The target is the self-protective colicin-like immunity protein from Dyadobacter.

Target sequence: MVSNLKAQTDNLFQELITLLTAESKFDSYNSQFLQYVQEKHHFIQQNTDEAEVLEAIRGINRYSDEFSFTDINTKKIKVTIDNLYNLANRS

Starting minibinder: PIRRVDAREGEREFTAYALMYVNPRAKIPGHVVPVADILAEEKETGRPWLVRIVMPIEKEVYAEASEDEITRKAVSRALKVIRREIAAE

Predicted starting complex, target first:
């Protein structure tokens, strides 16, 4: 089975967006991070430059530190962001 | 009632005292708007911080949330504010 990096990245973005949508319902302040992630997801879908994709994911990682999440989702969100970074860094 | 929460932000430990109430005049459709007045004291220095957190929650989510969850989330946000203010000194 051949999987491509773009498809794996898209799956991780969808998971992150699902988690952040739930977090934004618990605290509207988190909608800022959700919107940022959605914008970067859209950017990455339209951009083939690997350096710019990596910088977008680095931006997500840095910005995430400005937000607090519920106990239920904190670990999942951090792991999903780490997985995005690791995947983007492997090429 | 005032709730006491021990919490950590980065390398700093805090004791936080949170008073929670709902703002009945908030006009955010579909939301309940809890407000937390939080006095946080850094354990090592005793340095006090007073932070107000406004946390609009969708009303269906609010109905299922515990007061403890809401309080801990508000304290966690307050500590992020404090971290940013310390970094700006």
């Amino acid at each position: 089975m051949v999987s491509n990096l773009k498809a794996q990245t898209d799956n991780l973005f969808q998971e992150l967006i699902t988690l952040l949508t739930a977090e934004s319902k618990f605290d509207s302040y988190n909608s800022q991070f959700l919107q940022y992630v959605q914008e970067k997801h859209h950017f990455i879908q339209q951009n083939t430059d690997e350096a710019e994709v990596l910088e977008a994911i680095r931006g997500i990682n840095r910005y995430s530190d400005e937000f607090s999440f519920t106990d239920i989702n904190t670990k999942k969100i951090k792991v999903t962001i780490d997985n995005l970074y690791n995947l983007a860094n492997r090429s | 009632p005032i709730r006491r929460v021990d919490a950590r932000e980065g390398e700093r430990e805090f004791t936080a005292y949170a008073l929670m109430y709902v703002n009945p005049r908030a006009k955010i459709p579909g939301h309940v708007v809890p407000v937390a007045d939080i006095l946080a004291e850094e354990k090592e220095t005793g340095r006090p911080w007073l932070v107000r957190i406004v946390m609009p929650i969708e009303k269906e989510v609010y109905a299922e949330a515990s007061e403890d969850e809401i309080t801990r989330k508000a304290v966690s946000r307050a500590l992020k504010v404090i971290r940013r203010e310390i970094a700006a000194e």

All structures and effects on binding described here were computed, and none has been tested by experiment.

The first round made two edits to the binder, p.Glu58Gln and p.Arg84Lys. Glu58, in a loop, lay against target Lys25 and shared a backbone hydrogen bond with it, while Arg84, in the second helix, formed a salt bridge with target Glu66. The predicted binding call was essentially no change, so the starting design remained the parent sequence. Both new residues kept those contacts, probably because the loop bond needed only backbone atoms and lysine preserved the positive charge. Binder Lys80 and Arg83 did lose their salt bridges to target Asp65.

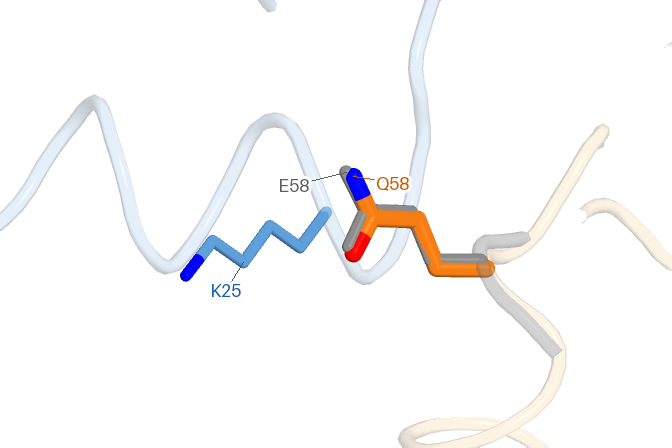
The p.Glu58Gln edit beside target Lys25, with the old side chain in gray, the new one in orange and the target in blue. Here and below, any dashes link polar atoms that lie close in one sampled model; the text goes by what most predictions agree on, which may be fewer bonds.

Next came p.Met55Ala and p.Ser76Gln. Met55, on the binder's fourth strand, rested on target Phe26 and Asp27, and Ser76, in the second helix, hydrogen-bonded to target Ser68. In silico, the pair lowered affinity sharply and was dropped. The variant could not be placed reliably on the target. Alanine may have left a gap, or glutamine may have been too long for serine's place.

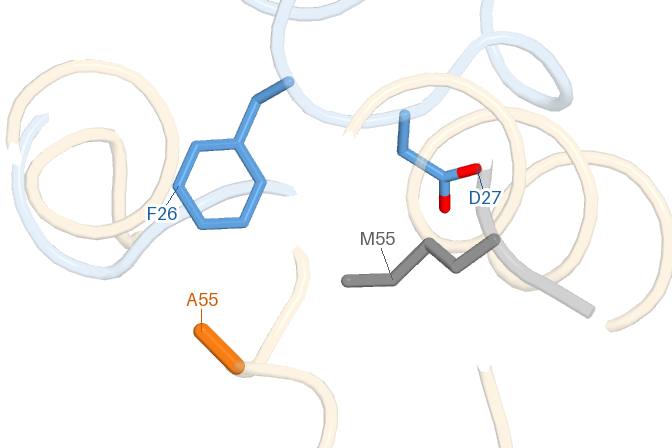
The p.Met55Ala edit overlaid on the parent pose, with target Phe26 and Asp27.

Round three combined p.Pro56Ala with p.Lys80His. The binder's loop residue Pro56 touched target Ser28 and bonded to it through the backbone, while Lys80, in the second helix, held target Asp65 by a salt bridge and a hydrogen bond. Judged against the parent sequence, the variant's predicted hold was far looser. No dependable complex emerged, so the added loop flexibility and the loss of positive charge both remained possible causes.

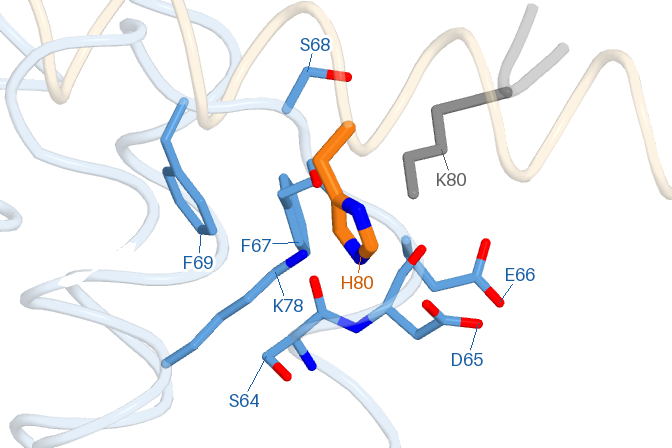
The p.Lys80His edit overlaid on the parent pose, near target Ser64 through Phe69.

The edits p.Pro56Tyr and p.Glu58Ser both fell in the binder loop, where the old residues met target Ser28 and Lys25, respectively. On a quick pass, the pair seemed to hurt predicted binding badly. The binder found no convincing position, leaving no new contacts to explain the loss.

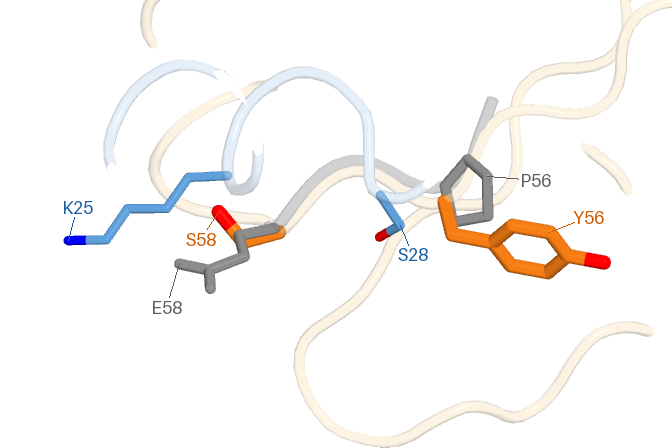
The p.Pro56Tyr and p.Glu58Ser edits overlaid on the parent pose, with target Lys25 and Ser28.

Round five tried p.His31Tyr and p.Glu58Asp. Binder His31, also a loop residue, hydrogen-bonded to target Ser28, and Glu58 lay along target Lys25. The computed call was a loss of binding, and the parent sequence stood. Asp58 kept the old contacts, but Tyr31 made no lasting contact, and binder Met55 came away from target Phe26. The missing hydrogen bond and packing plausibly explained the decline, though neither edit was tested alone.

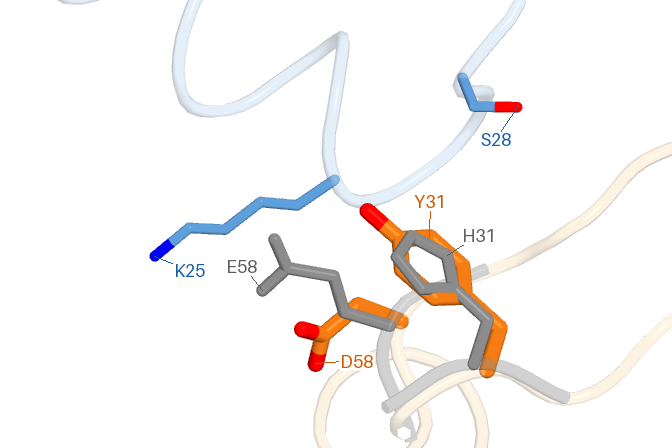
The p.Glu58Asp and p.His31Tyr edits with target Lys25 and Ser28.

Round six changed the second helix with p.Lys80Leu and p.Ala88Arg. Lys80 paired with target Asp65, whereas Ala88 had no steady partner on the target. In silico, affinity rose greatly, and both edits entered the parent sequence.

Leu80 settled against target Phe67 and Ser68, and binder Arg84 gained a hydrogen bond to the backbone of target Glu66. Meanwhile, binder Ser76 lost its backbone bond to target Ser68, and binder Arg83 lost its salt bridge to target Asp65. Since Arg88 made no steady contact either, nonpolar packing by leucine was the likelier source of the gain, although this was not isolated. Exposed salt bridges compete with water, so trading them for packing can pay.

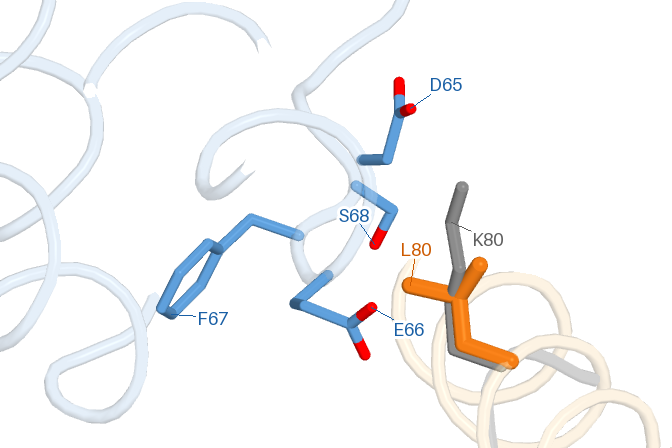
The p.Lys80Leu edit with target Asp65, Glu66, Phe67 and Ser68.

The new parent sequence then received p.Glu58Ser and p.Glu69Arg. Binder Glu58 still met target Lys25, and Glu69, in the second helix, leaned on target Phe26. Compared with the parent, the modelled hold was much looser, with no trustworthy arrangement of the two chains. Removing acidic groups and adding a positive charge near target Lys25 may have been unfavorable.

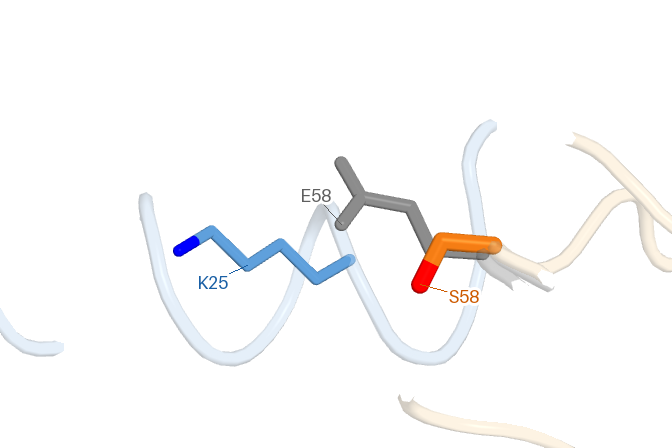
The p.Glu58Ser edit overlaid on the parent pose, beside target Lys25.

Round eight introduced p.Lys73Phe and p.Arg83His, both in the second helix. Lys73 touched target Phe26, Asp27 and Phe69, forming a salt bridge to Asp27 and a hydrogen bond to the backbone of target Ser68. Arg83 bonded to the backbone of target Asp65 and paired with target Glu66. A quick look at the prediction suggested serious harm to binding. The pose was unresolved, but phenylalanine cannot make lysine's polar bonds, and the shorter, mostly neutral histidine would probably serve the acidic patch poorly.

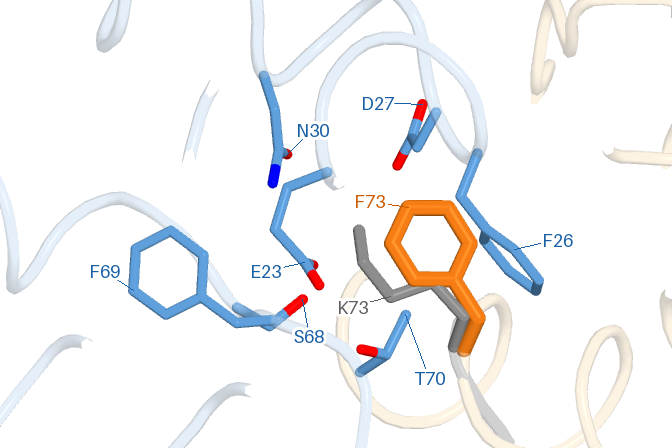
The p.Lys73Phe edit overlaid on the parent pose, among target residues including Phe26, Asp27, Ser68 and Phe69.

Next, p.Glu58Trp and p.Lys73His replaced the binder's glutamate beside target Lys25 and its lysine spanning target Asp27 and Ser68. The predicted binding call was a large loss. No reliable placement was found; histidine may have fallen short of lysine's partners, or tryptophan may have crowded the loop.

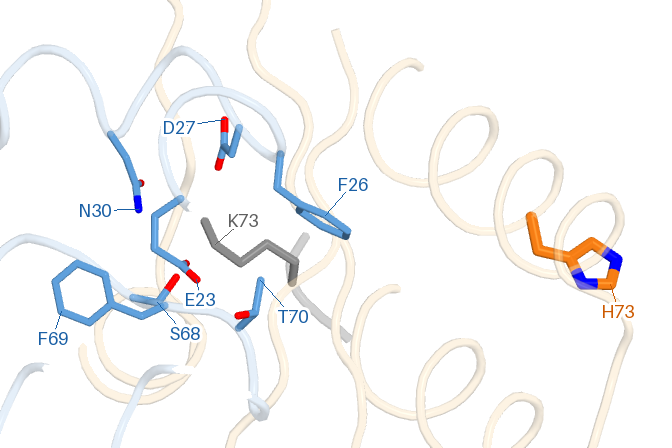
The p.Lys73His edit overlaid on the parent pose, among target residues including Phe26, Asp27 and Ser68.

Round ten paired p.Ile57Tyr with p.Arg84Asn. Ile57, in the binder loop, sat against target Phe26, and Arg84 held both the side chain and the backbone of target Glu66. In silico, these edits cut affinity steeply. The binder adopted a different pose, with Tyr57 against target Arg62 and Asn84 hydrogen-bonded to target Ser31. Changing a nonpolar contact and a salt bridge together probably undermined the earlier arrangement.

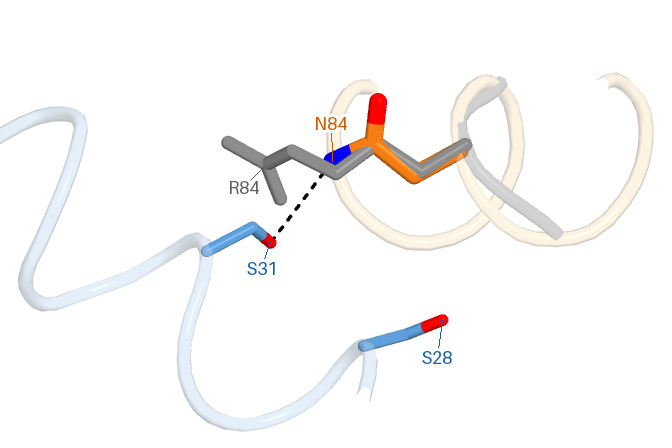
The p.Arg84Asn edit with target Ser28 and Ser31, the old binder overlaid on the new pose.

The following edits were p.Val61Tyr and p.Arg77Ser. Val61, in the binder's first helix, touched target Lys25 and Phe26. Arg77, in its second, formed a salt bridge with target Asp27 and lay on target Tyr29. Against the parent sequence, the expected hold was far looser, and no credible pose was obtained. Tyrosine may have been too bulky for valine's space, while serine lacked arginine's charge and reach.

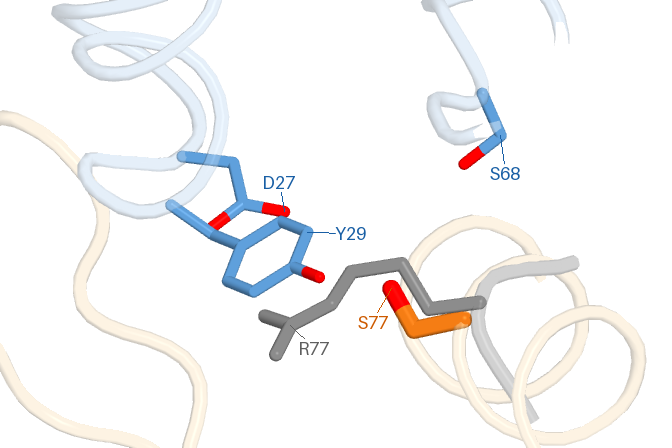
The p.Arg77Ser edit overlaid on the parent pose, with target Asp27, Tyr29 and Ser68.

Round twelve made p.His31Arg and p.Pro56Tyr, at binder positions that both hydrogen-bonded to target Ser28. On a quick pass, modelled binding seemed to suffer heavily, and the complex was too uncertain to interpret. Both variants carrying Tyr56 had now fared badly, hinting that a large ring fitted poorly there, though each carried another edit.

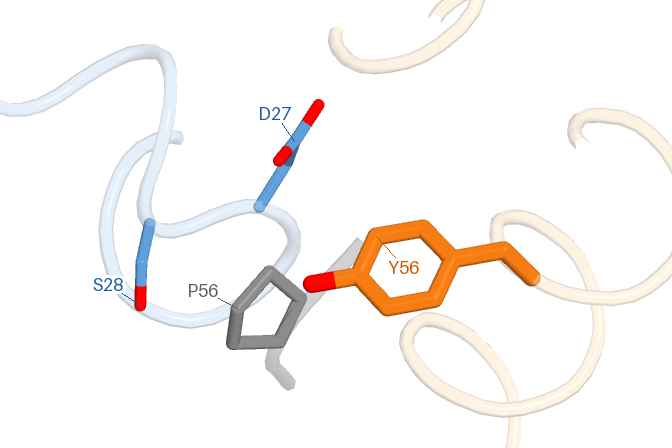
The p.Pro56Tyr edit overlaid on the parent pose, with target Asp27 and Ser28.

Round thirteen brought p.Pro56Ile and p.Lys73Tyr. Binder Pro56 lay against target Ser28, while Lys73 reached target Phe26, Asp27, Ser68 and Phe69. The computed binding call was a gain, and both edits joined the parent sequence.

Ile56 kept proline's contacts and added a backbone hydrogen bond to target Asp27, perhaps because isoleucine has the backbone NH that proline lacks. Tyr73 gave up the salt bridge but nestled against target Phe26, Asp27, Ser68 and Phe69, hydrogen-bonding to target Asp27 and Asn30. A ring tipped with a hydroxyl plausibly suited this mixed aromatic and polar site, although the credit could not be divided between the edits.

Elsewhere, binder Ile70 reached target Phe26, and binder Ser76 and Arg77 gained backbone hydrogen bonds to target Ser68. Binder His31 released target Ser28, and binder Met55 and Ala65 left target Phe26.

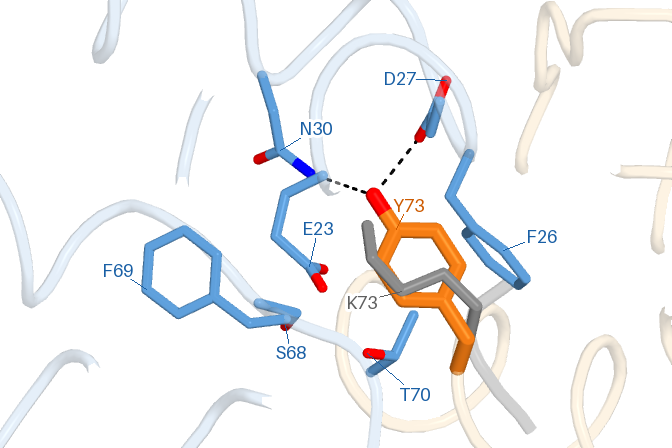
The p.Lys73Tyr edit among target residues including Phe26, Asp27, Asn30, Ser68 and Phe69.

On this background came p.Met55Val and p.Ile56Val. Binder Met55 now touched only target Asp27, and Ile56 engaged target Asp27 and Ser28. In silico, affinity was about the same, so neither edit was kept. The valines reproduced the old contacts, suggesting that smaller aliphatic side chains sufficed where the backbone did much of the bonding.

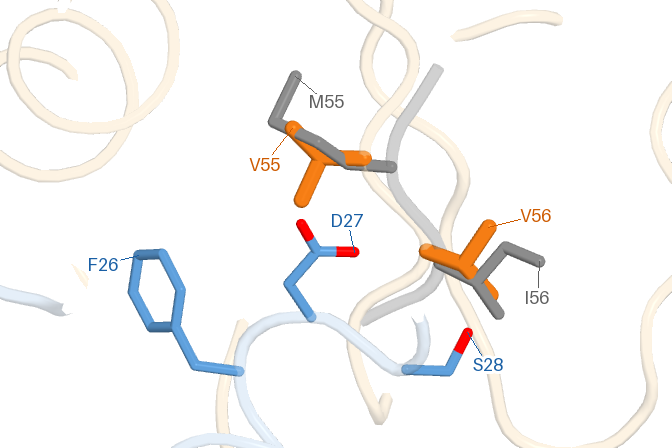
The p.Ile56Val and p.Met55Val edits with target Phe26, Asp27 and Ser28.

Round fifteen combined p.Ile56Val with p.Glu58Asp, where the binder's backbone bonded to target Asp27, Ser28 and Lys25. Judged against the parent sequence, the predicted hold was neither appreciably firmer nor looser, and the parent stayed. The contacts survived both shortenings. This tolerance of Asp58 pointed toward p.His31Tyr as the trouble in round five, although the background had since changed.

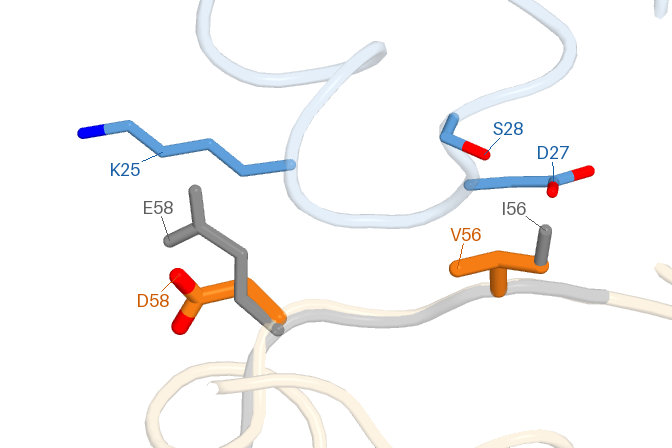
The p.Ile56Val and p.Glu58Asp edits with target Lys25, Asp27 and Ser28.

Next were p.Leu80Arg and p.Arg83His. Binder Leu80 by now rested on target Glu66 and Phe67, and Arg83 bonded to target Asp65 and Glu66. At a glance, the pair seemed to hurt predicted binding severely. Arg80 turned to target Asp65, making a salt bridge and hydrogen bond much as the original lysine had. His83 made no stable contact, and binder Arg84 lost its salt bridge to target Glu66. The new charge pair apparently could not repay the lost packing and arginine contacts.

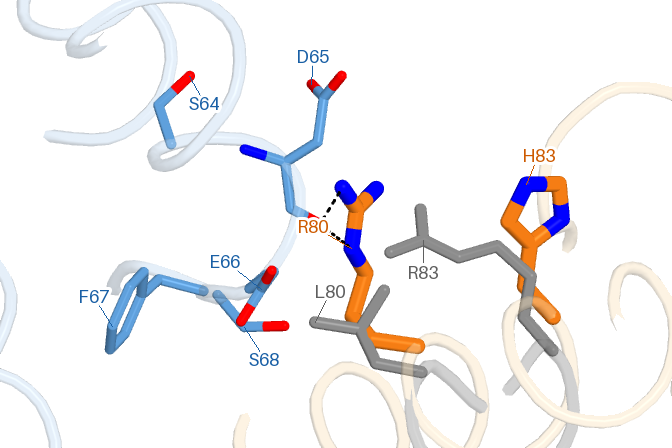
The p.Leu80Arg and p.Arg83His edits with target Ser64 through Ser68.

Round seventeen tested p.Ile56His and p.Tyr73Leu. Binder Ile56 met target Asp27 and Ser28, while Tyr73 combined aromatic packing with hydrogen bonds to target Asp27 and Asn30. The modelled binding call was a large loss. His56 retained only the backbone pairing with target Ser28, and Leu73 touched target Phe26, Ser68 and Phe69 without hydrogen bonding. Binder Ala65 regained target Phe26, but binder Arg77 and Arg84 lost hydrogen bonds to target Ser68 and Glu66, respectively. The thinner polar network was a likely cause.

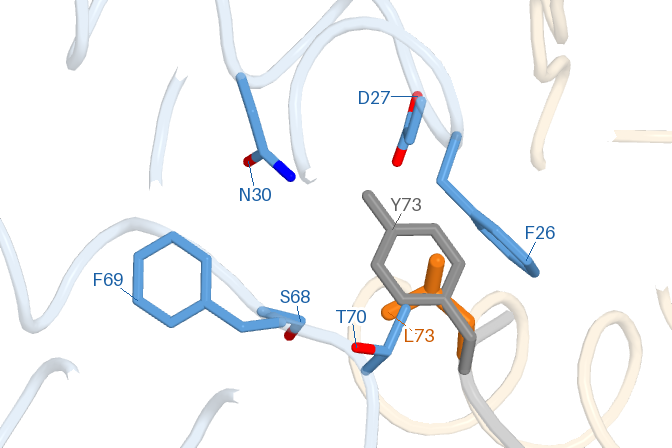
The p.Tyr73Leu edit among target residues including Phe26, Asp27, Asn30 and Phe69.

The edits p.Ile70Met and p.Arg77His both lay in the second helix. Ile70 touched target Phe26, and Arg77 engaged target Asp27, Tyr29 and Ser68. In silico, affinity fell greatly, and the binder had no well-defined position. As with serine in round eleven, losing the salt bridge to target Asp27 was a reasonable suspect, but methionine could also have contributed.

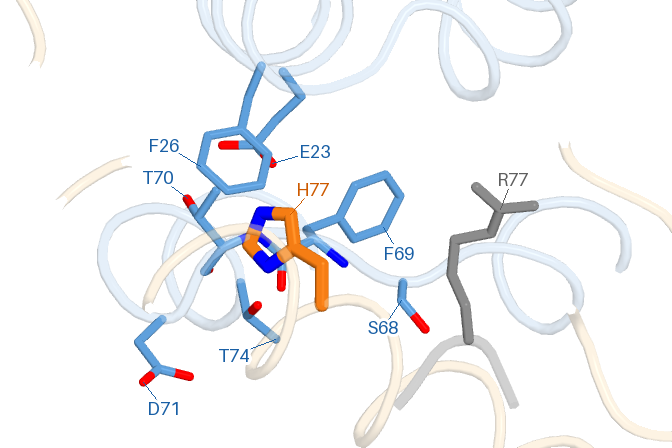
The p.Arg77His edit overlaid on the parent pose, with target residues including Phe26, Ser68 and Phe69.

Round nineteen made p.Met55Ile and p.Glu58Ser, at binder residues touching target Asp27 and Lys25, respectively. Set against the parent sequence, the computed hold was about equally firm, and the edits were not retained. Ile55 still touched target Asp27, though binder Ile56 lost its backbone bond there. Ser58 no longer rested on target Lys25 but kept the backbone pairing, suggesting that this side chain mattered little here. The earlier losses with Ser58 may therefore have reflected the accompanying edits or the older backgrounds.

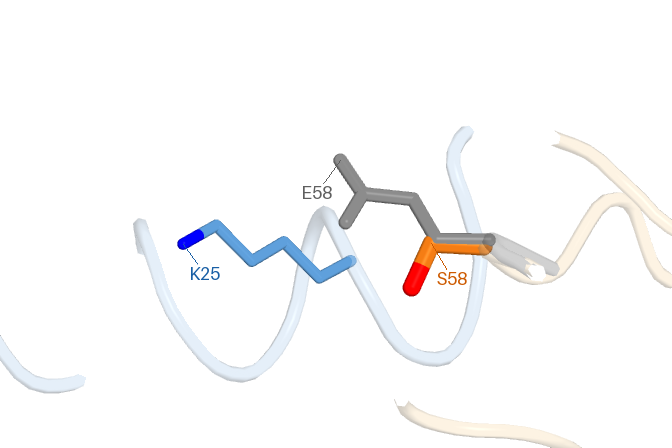
The p.Glu58Ser edit beside target Lys25.

The best design was the one from round thirteen, carrying p.Pro56Ile, p.Lys73Tyr, p.Lys80Leu and p.Ala88Arg. It was predicted to bind far better than the starting design, with a confidently modelled interface.

Final sequence: PIRRVDAREGEREFTAYALMYVNPRAKIPGHVVPVADILAEEKETGRPWLVRIVMIIEKEVYAEASEDEITRYAVSRALLVIRREIARE

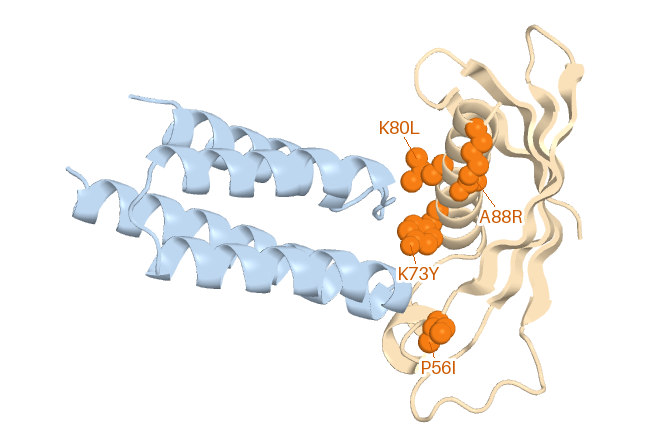
The whole final complex, with the target in pale blue, the binder in pale orange and the side chains that differ from the start as orange spheres.

Overall, the predictions favored a binder that joined two stretches of the target, Lys25 to Asn30 and Asp65 to Asp71. Binder Tyr73 spanned both, offering a ring for packing and a hydroxyl for hydrogen bonding. Binder Ile57, Val61, Glu69 and Ile70 surrounded target Phe26, and nonpolar Leu80 covered target Phe67. Long, positive side chains met the target's acids: binder Arg77 paired with Asp27, Arg72 with Asp71, and Arg83 and Arg84 with Glu66. Binder positions 56 and 58 worked largely through the backbone. The final background accepted isoleucine or valine at 56, glutamate, aspartate or serine at 58, and methionine, valine or isoleucine at 55.

The predictions disfavored variants with aromatic rings at binder positions 56, 57 or 61, with phenylalanine, histidine or leucine at 73, with a positive charge restored at 80, or with shorter, largely neutral replacements for the arginines at 77, 83 and 84. Because every edit came with a partner, each of these preferences remained an inference.